An arginine on a loop of the target, a Roadblock/LC7 domain-containing protein from Deinococcus, lay amid charged and aromatic side chains of an antibody Fv's light chain. The rest of the site spanned a helix, short stretches of strand and further loops. All structures and outcomes described here are model predictions, and none has been checked by experiment.

Target sequence: MVAAPPTPDRVRQQAQMFVAGLSVLPGVTAACAFDPQGEPLTTPDLLSAQVGTYLKFLLTAAQTLAPHLRTGLPLKAAQLEFQDRVLVVCPFEGGFAAVLVRDTPGASSVKAWMRSRMG

Starting Fv: VH: QVQLVESGGGLVKPGGSLRLSCAASGFTFSASHMTWIRQAPGQGLEWVSYISFNSDKIYYADSVKGRFTISRDNAKNSLFLQMNSLRVEDTAVYYCARPATVSVPSVWGQGTTVTVSS VL: DIQMTQSPSSLSASVGDRVTITCRASQSTSYDLNWYQQKPGKAPKLLIYADKYLYSGVPSRFSGSGSGTDFTLTISSLQPEDFATYYCQQYGESGTYTFGQGTRLEIK

Co-folded model of the target and the binder:
């Protein structure tokens, strides 16, 4: 028995629940979810909507890399470490979450939280 | 755009009750945490209460615990504060606010005034 | 619980001056520090979030700096519309928001 793909309304609802849960984690500065085209699924508020467009390209490049590393898909997470903030990008079925955090321990908590919600 | 509009303030005697409402628009209310913050005349800002998007986490300032009840109706995009056993020191402008993350109340309403006086 | 102490409590300055307001937290946390502007009779407006990031629509003459327990809001060239009270704020773990006592800025 093969599970049917989620509907667009279900994906939007799940994205909203992810961002609501992520936004309470310690050290989270901003969080938003985007569809595969980089359009916001949640209110961007503190992140610009253009972040989704740039991250779409980042994720595409990362996922294209996987067969060259002989590793599996989908990509579980990407992490960009800036001077004083860390960006975590977590793909999920129907989109991706982008979470800006203060430091690497916060980034690890975000990834663990998302892993626990993705079955 | 994103708007929060408080209502329900007024004049009430000590020991009385009031119910404040906050009508939300321009964002997905059912996915947003909400908070109440107050300001007594001539004073600074004081946090009152917080409620998570699904009401599974609710916190109160010690000064209001047991007397105030925060609630929400996600179907009606509304936040509420039931205030019982009011005291003179509860006199304030009450703001509802939307946190962008739990740590950043980014959007504030214009406030509603509660006066507790004999 | 965290306590936030602002300095000074009030100040007067002239248009064009550089103004600095400080905020000291009683202990360091893993949560960010925010700055708000409030004009008389109006709701507070977010100016700076996460210590240093300008909120949308905030003029670039405002800046935030600091980390740990010591934080600073700077207005590089004071304008007449900057007359207001300024608050710093942090989030504590049980949903608690803690505000500084405020700094009233008056324009000479």
């Amino acid at each position: 028995m093969v599970a049917a793909p989620p509907t667009p309304d279900r994906v939007r609802q799940q994205a909203q629940m992810f961002v609501a849960g992520l936004s309470v984690l310690p050290g989270v500065t901003a969080a938003c979810a985007f569809d595969p085209q980089g359009e916001p699924l949640t209110t961007p508020d503190l992140l610009s909507a253009q972040v989704g467009t740039y991250l779409k390209f980042l994720l595409t490049a990362a996922q294209t890399l996987a067969p060259h590393l002989r590793t599996g898909l989908p990509l579980k997470a990407a992490q960009l470490e800036f001077q004083d903030r860390v960006l975590v990008v977590c793909p999920f079925e129907g989109g991706f979450a982008a979470v800006l955090v203060r430091d690497t321990p916060g980034a690890s908590s975000v990834k663990a939280w998302m892993r626990s919600r993705m079955g | 755009q994103v708007q929060l509009v408080e209502s329900g303030g007024g004049l009430v005697k000590p020991g009385g009750s009031l119910r404040l409402s906050c009508a939300a628009s321009g964002f997905t209310f059912s996915a947003s945490h909400m908070t109440w913050i107050r300001q007594a005349p001539g004073q600074g800002l004081e946090w009152v209460s917080y409620i998570s998007f699904n009401s599974d986490k609710i916190y109160y300032a010690d000064s209001v615990k047991g007397r105030f009840t925060i609630s929400r109706d996600n179907a009606k995009n509304s936040l509420f504060l039931q205030m019982n056993s009011l005291r003179v020191e509860d006199t304030a402008v009450y703001y509802c606010a939307r946190p962008a993350t739990v740590s950043v109340p980014s959007v504030w309403g214009q406030g509603t005034t509660v006066t507790v006086s004999s | 619980d965290i306590q936030m102490t602002q300095s000074p409590s009030s100040l007067s300055a002239s248009v064009g001056d550089r103004v600095t307001i400080t905020c000291r937290a009683s202990q360091s946390t893993s949560y960010d520090l925010n700055w708000y502007q409030q004009k008389p009779g109006k709701a507070p407006k977010l100016l700076i979030y996460a210590d240093k990031y300008l909120y949308s629509g905030v003029p670039s003459r405002f800046s935030g700096s600091g980390s740990g327990t010591d934080f600073t809001l700077t207005i590089s060239s004071l304008q007449p519309e900057d007359f207001a009270t300024y608050y710093c704020q942090q989030y504590g773990e049980s949903g608690t928001y803690t505000f500084g006592q405020g700094t009233r800025l008056e324009i000479k």

Residues are numbered sequentially along each chain, without an antibody scheme. Initially, the heavy chain covered the target's helix from Gln16 to Val24, the light chain faced target Thr29, Asp84, Arg85 and Arg102, and both met at target Leu46. Each variant was made from, and compared with, the incumbent, the best design so far.

Changing light Tyr31 to His, in CDR-L1, was expected to leave affinity about the same. The tyrosine had rested against target Pro26, whereas histidine only grazed target Arg102. Heavy Phe27 gained contact with target Thr43, possibly offsetting the loss. The starting design remained the incumbent.

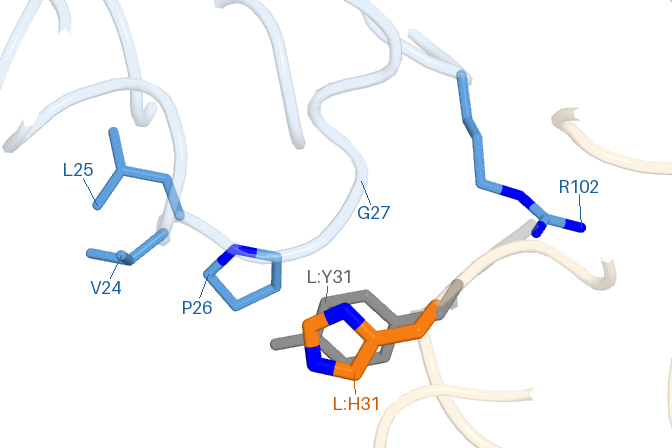
Light Tyr31 to His near target Pro26 and Arg102, with the old side chain gray, the new one orange and target residues blue. In every panel, a dashed line is a polar contact in that particular model; some don't hold up in repeat predictions, and the text doesn't count them.

Light Thr29 to Ser likewise made no appreciable difference to predicted affinity and was not kept. Both small hydroxyl residues merely brushed target Arg102, so the deleted methyl group probably had little to do at the interface.

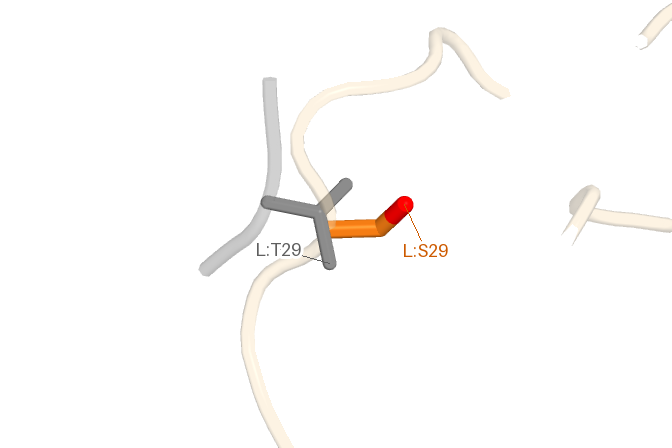
Light Thr29 to Ser, with no target residue close enough to be drawn.

Heavy Ser106 to Gln, together with light Asp51 to Gly, was expected to reduce affinity sharply. The serine, in CDR-H3, had hydrogen-bonded to target Asp45, and the aspartate, in CDR-L2, had formed a salt bridge with target Arg85. The variant could not be placed reliably on the target. Glycine cannot supply that charge and glutamine needs more room than serine, but their separate effects were unknown.

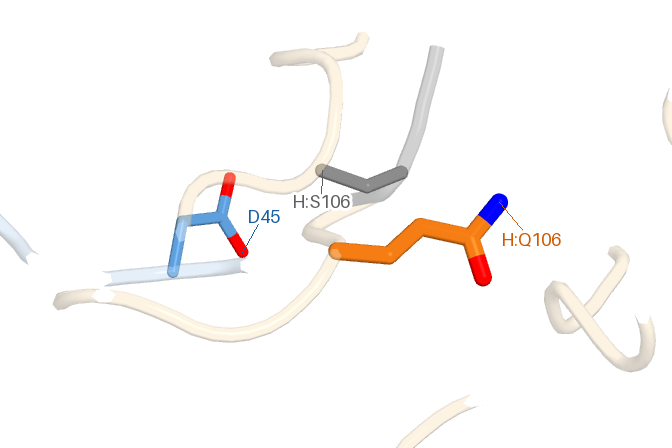
Heavy Ser106 to Gln beside target Asp45, with the variant laid onto the earlier design's pose.

Light Asp51 to Glu was expected to enhance affinity. Where aspartate had paired with target Arg85 alone, glutamate formed salt bridges with both Arg85 and Arg102, and light Asp32 also settled against target Thr29. The extra methylene apparently gave the same charge enough reach to serve both arginines. This variant became the incumbent.

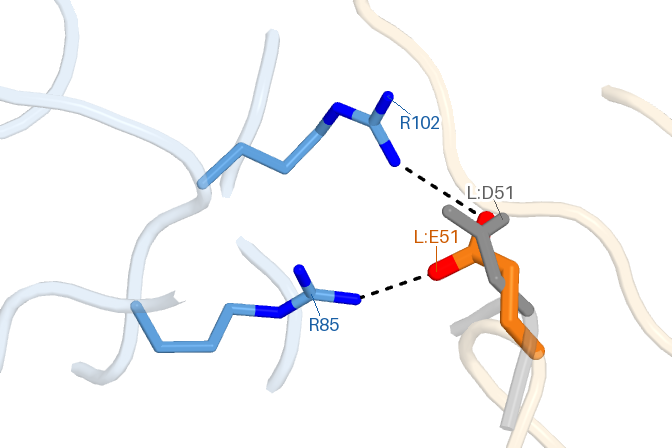
Light Asp51 to Glu with target Arg85 and Arg102.

With light Tyr53 to Glu, also in CDR-L2, predicted affinity fell. The incumbent's tyrosine had only skimmed target Arg85 and Leu100, and glutamate made a new salt bridge with Arg85. However, light Asp32 lost its own bridge to Arg85 and its hydrogen bond to target Thr29, while light Tyr49 lost its packing on that threonine. The added acid may have competed for an arginine that already had partners, and it was discarded.

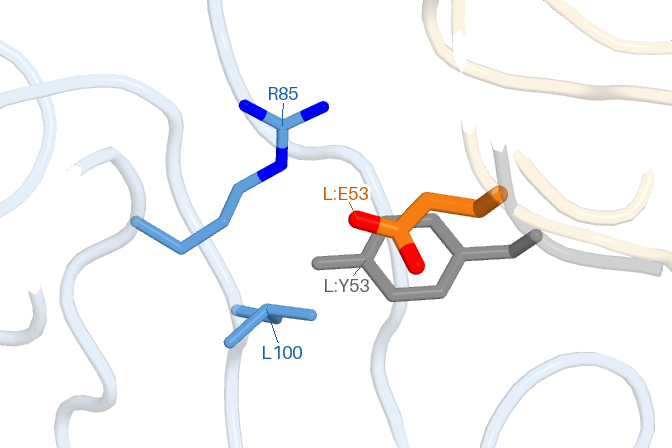
Light Tyr53 to Glu near target Arg85 and Leu100.

Replacing light Tyr55 with Asn left expected affinity essentially unchanged. In the incumbent, this CDR-L2 ring lay against target Leu46 and hydrogen-bonded to target Asp45, while the shorter asparagine scarcely reached Leu46. Those contacts seemed dispensable, but with nothing gained, tyrosine stayed.

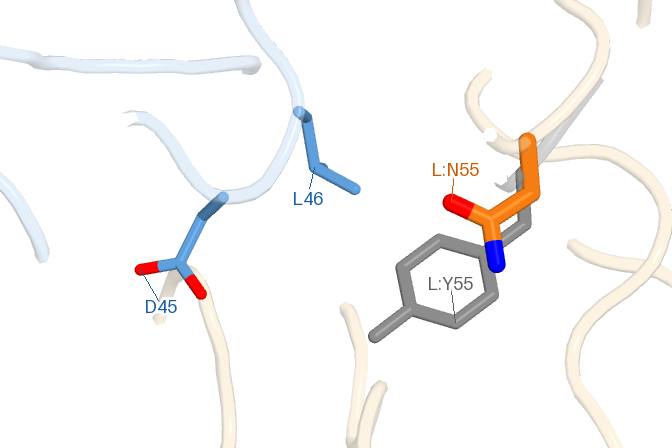
Light Tyr55 to Asn beside target Asp45 and Leu46.

Heavy Ser106 to Thr raised the predicted affinity. Serine's hydrogen bond to target Asp45 disappeared, and threonine made only glancing contact with target Leu46, so the contacts did not explain the gain. A small branched side chain might have steadied the base of CDR-H3. Thr106 joined light Glu51 in the incumbent.

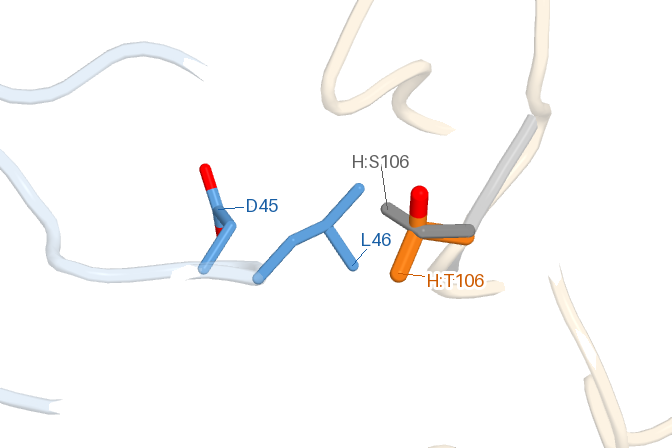
Heavy Ser106 to Thr near target Asp45 and Leu46.

The pairing of heavy Ala31 to Leu with light Tyr55 to Met was expected to reduce affinity. In CDR-H1, leucine kept alanine's contact with target Gln16 and extended to Met17. Methionine lay against target Leu46, as tyrosine had. The added hydrophobic contact offered no explanation for the decline, which could not be assigned to either substitution. Both were dropped.

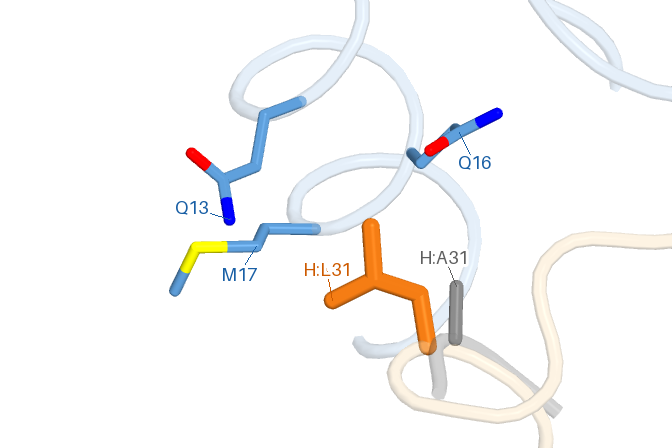
Heavy Ala31 to Leu beside target Gln13, Gln16 and Met17.

When heavy Phe53 to Val was combined with light Asp32 to Tyr, predicted affinity dropped steeply. The phenylalanine, in CDR-H2, had covered target Met17 and Ala20, which valine hardly reached. The aspartate, in CDR-L1, had bridged target Arg85 and Arg102 and hydrogen-bonded to target Thr29. Tyrosine instead bonded to the backbone of target Gly27 and Val28 and leaned on them and Arg102. Light Tyr53 gained a hydrogen bond to the target Asp84 backbone, but light Ala50 and Glu51 lost their bonds to Arg85. Lost hydrophobic cover, lost charge pairing or both could have been responsible, and the incumbent stood.

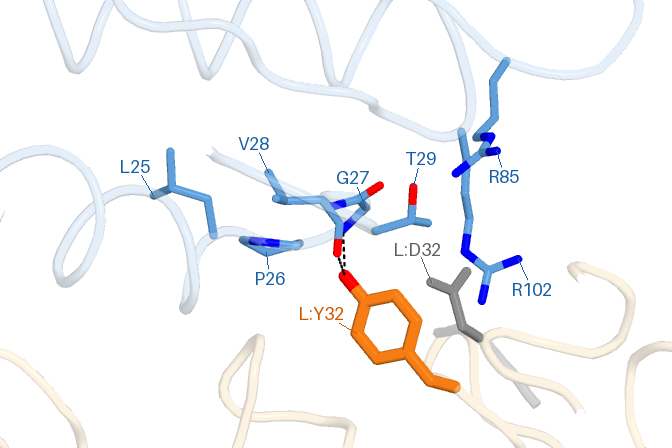
Light Asp32 to Tyr among target Gly27, Val28, Thr29, Arg85 and Arg102.

Heavy Arg98 to Asn with light Ser30 to Thr was expected to reduce affinity greatly. The CDR-H3 arginine had formed a salt bridge with target Asp45, whereas asparagine found no lasting partner. Threonine's backbone bonded to target Arg102, which serine had only brushed. Heavy His33 and Val104 gained packing, but light Asp32 lost its hydrogen bond to target Thr29 and light Tyr49 its contact there. The missing salt bridge was a plausible cause, though it was never removed alone. Neither substitution was retained.

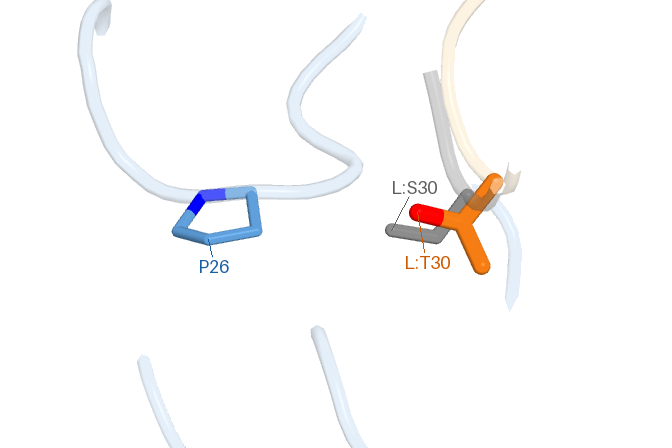
Light Ser30 to Thr near target Pro26.

Heavy Val102 to Ile with light Tyr49 to Phe was expected to enhance affinity. At this CDR-H3 position, isoleucine preserved valine's backbone hydrogen bond with target Ser23 and its packing on Val24. Phenylalanine, in the framework, still lay against target Thr29 and Leu46, but lacked the hydroxyl that had bonded to the Leu46 backbone. A snugger nonpolar fit might have helped, although no new contact appeared and neither substitution could be credited alone. Both entered the incumbent.

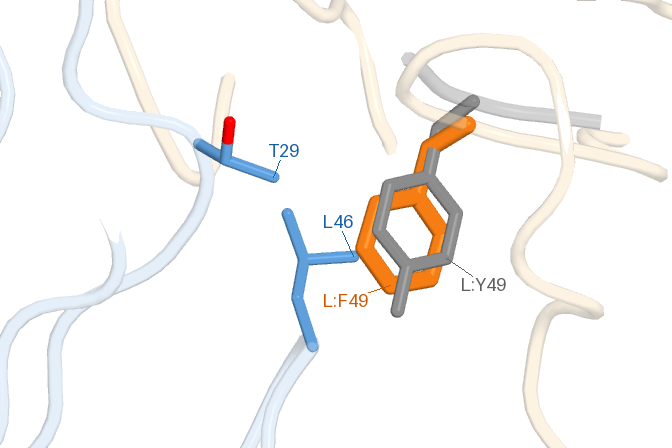
Light Tyr49 to Phe against target Thr29 and Leu46.

A large loss of predicted affinity followed light Asp32 to Lys. Aspartate's salt bridges to both target arginines and its hydrogen bond to target Thr29 gave way to faint contact with Thr29 and Arg102. Light Glu51 also lost its bridge to Arg85, and light Ser30 its backbone bond to Arg102. A positive charge beside the arginines probably unsettled the whole network, and aspartate stayed.

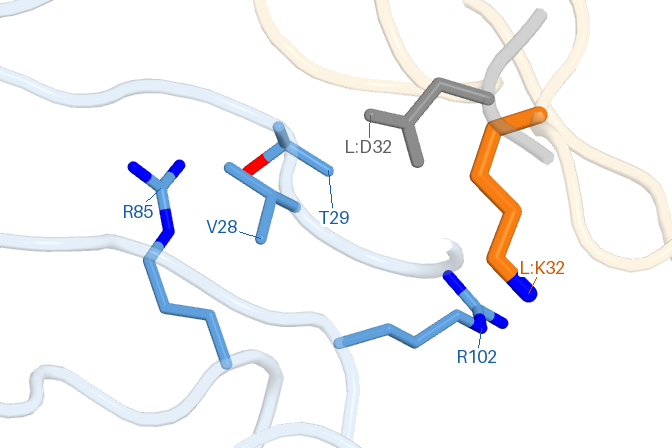
Light Asp32 to Lys near target Thr29, Arg85 and Arg102.

Heavy Ile102 to Leu was expected to reduce affinity. The backbone bond with target Ser23 and the packing on Val24 both persisted, leaving no clear cause among the contacts. Valine and isoleucine branch closer to the backbone than leucine does, which may have suited this loop better. Isoleucine was kept.

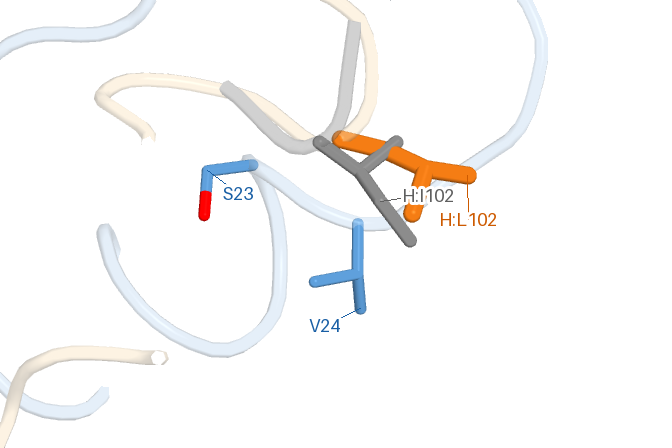
Heavy Ile102 to Leu beside target Ser23 and Val24.

Heavy His33 to Ile alongside light Asp32 to His lowered predicted affinity. The CDR-H1 histidine had hydrogen-bonded to target Ser23 and the Ala20 backbone while resting on Val24, but nonpolar isoleucine only grazed Val24. The new light-chain histidine kept a hydrogen bond to target Thr29 and touched Gly27, yet bridged neither arginine. Each substitution removed polar interactions, so either could have contributed. The incumbent was unchanged.

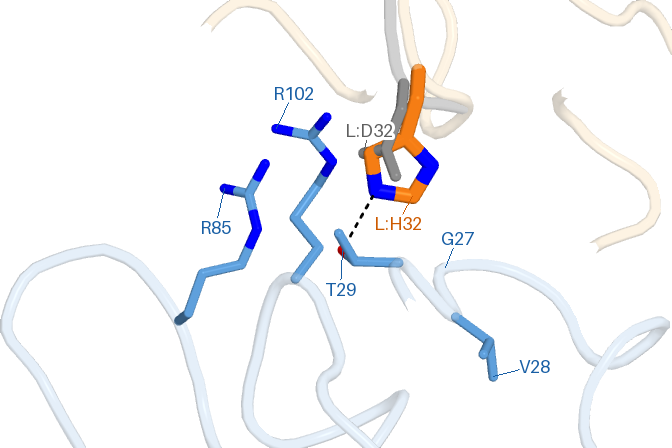
Light Asp32 to His near target Gly27, Thr29, Arg85 and Arg102.

The best design overall carried heavy Val102 to Ile and Ser106 to Thr, with light Tyr49 to Phe and Asp51 to Glu. Its predicted affinity was far higher than the starting design's, and its modelled interface was moderately confident.

Final Fv: VH: QVQLVESGGGLVKPGGSLRLSCAASGFTFSASHMTWIRQAPGQGLEWVSYISFNSDKIYYADSVKGRFTISRDNAKNSLFLQMNSLRVEDTAVYYCARPATISVPTVWGQGTTVTVSS VL: DIQMTQSPSSLSASVGDRVTITCRASQSTSYDLNWYQQKPGKAPKLLIFAEKYLYSGVPSRFSGSGSGTDFTLTISSLQPEDFATYYCQQYGESGTYTFGQGTRLEIK

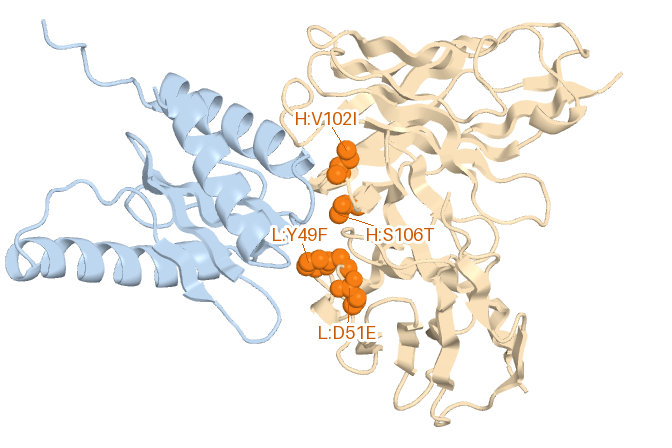
The whole final complex, with the target pale blue, the binder pale orange and side chains that differ from the start as orange spheres.

For this target, the predictions favored acids facing Arg85 and Arg102: aspartate at light 32 and the longer glutamate at light 51. Against the target's helix, they favored a branched hydrophobe such as isoleucine at heavy 102, and at heavy 106 they preferred threonine to serine. Phenylalanine at light 49 suited target Thr29 and Leu46 as part of a paired change. Heavy Arg98 opposite target Asp45, hydrogen-bonding heavy His33 and aromatic heavy Phe53 also looked worth preserving, though each was replaced only alongside another substitution. Light 29, 31 and 55 tolerated some change. The predictions argued against a positive charge at light 32, an extra acid at light 53 and leucine at heavy 102.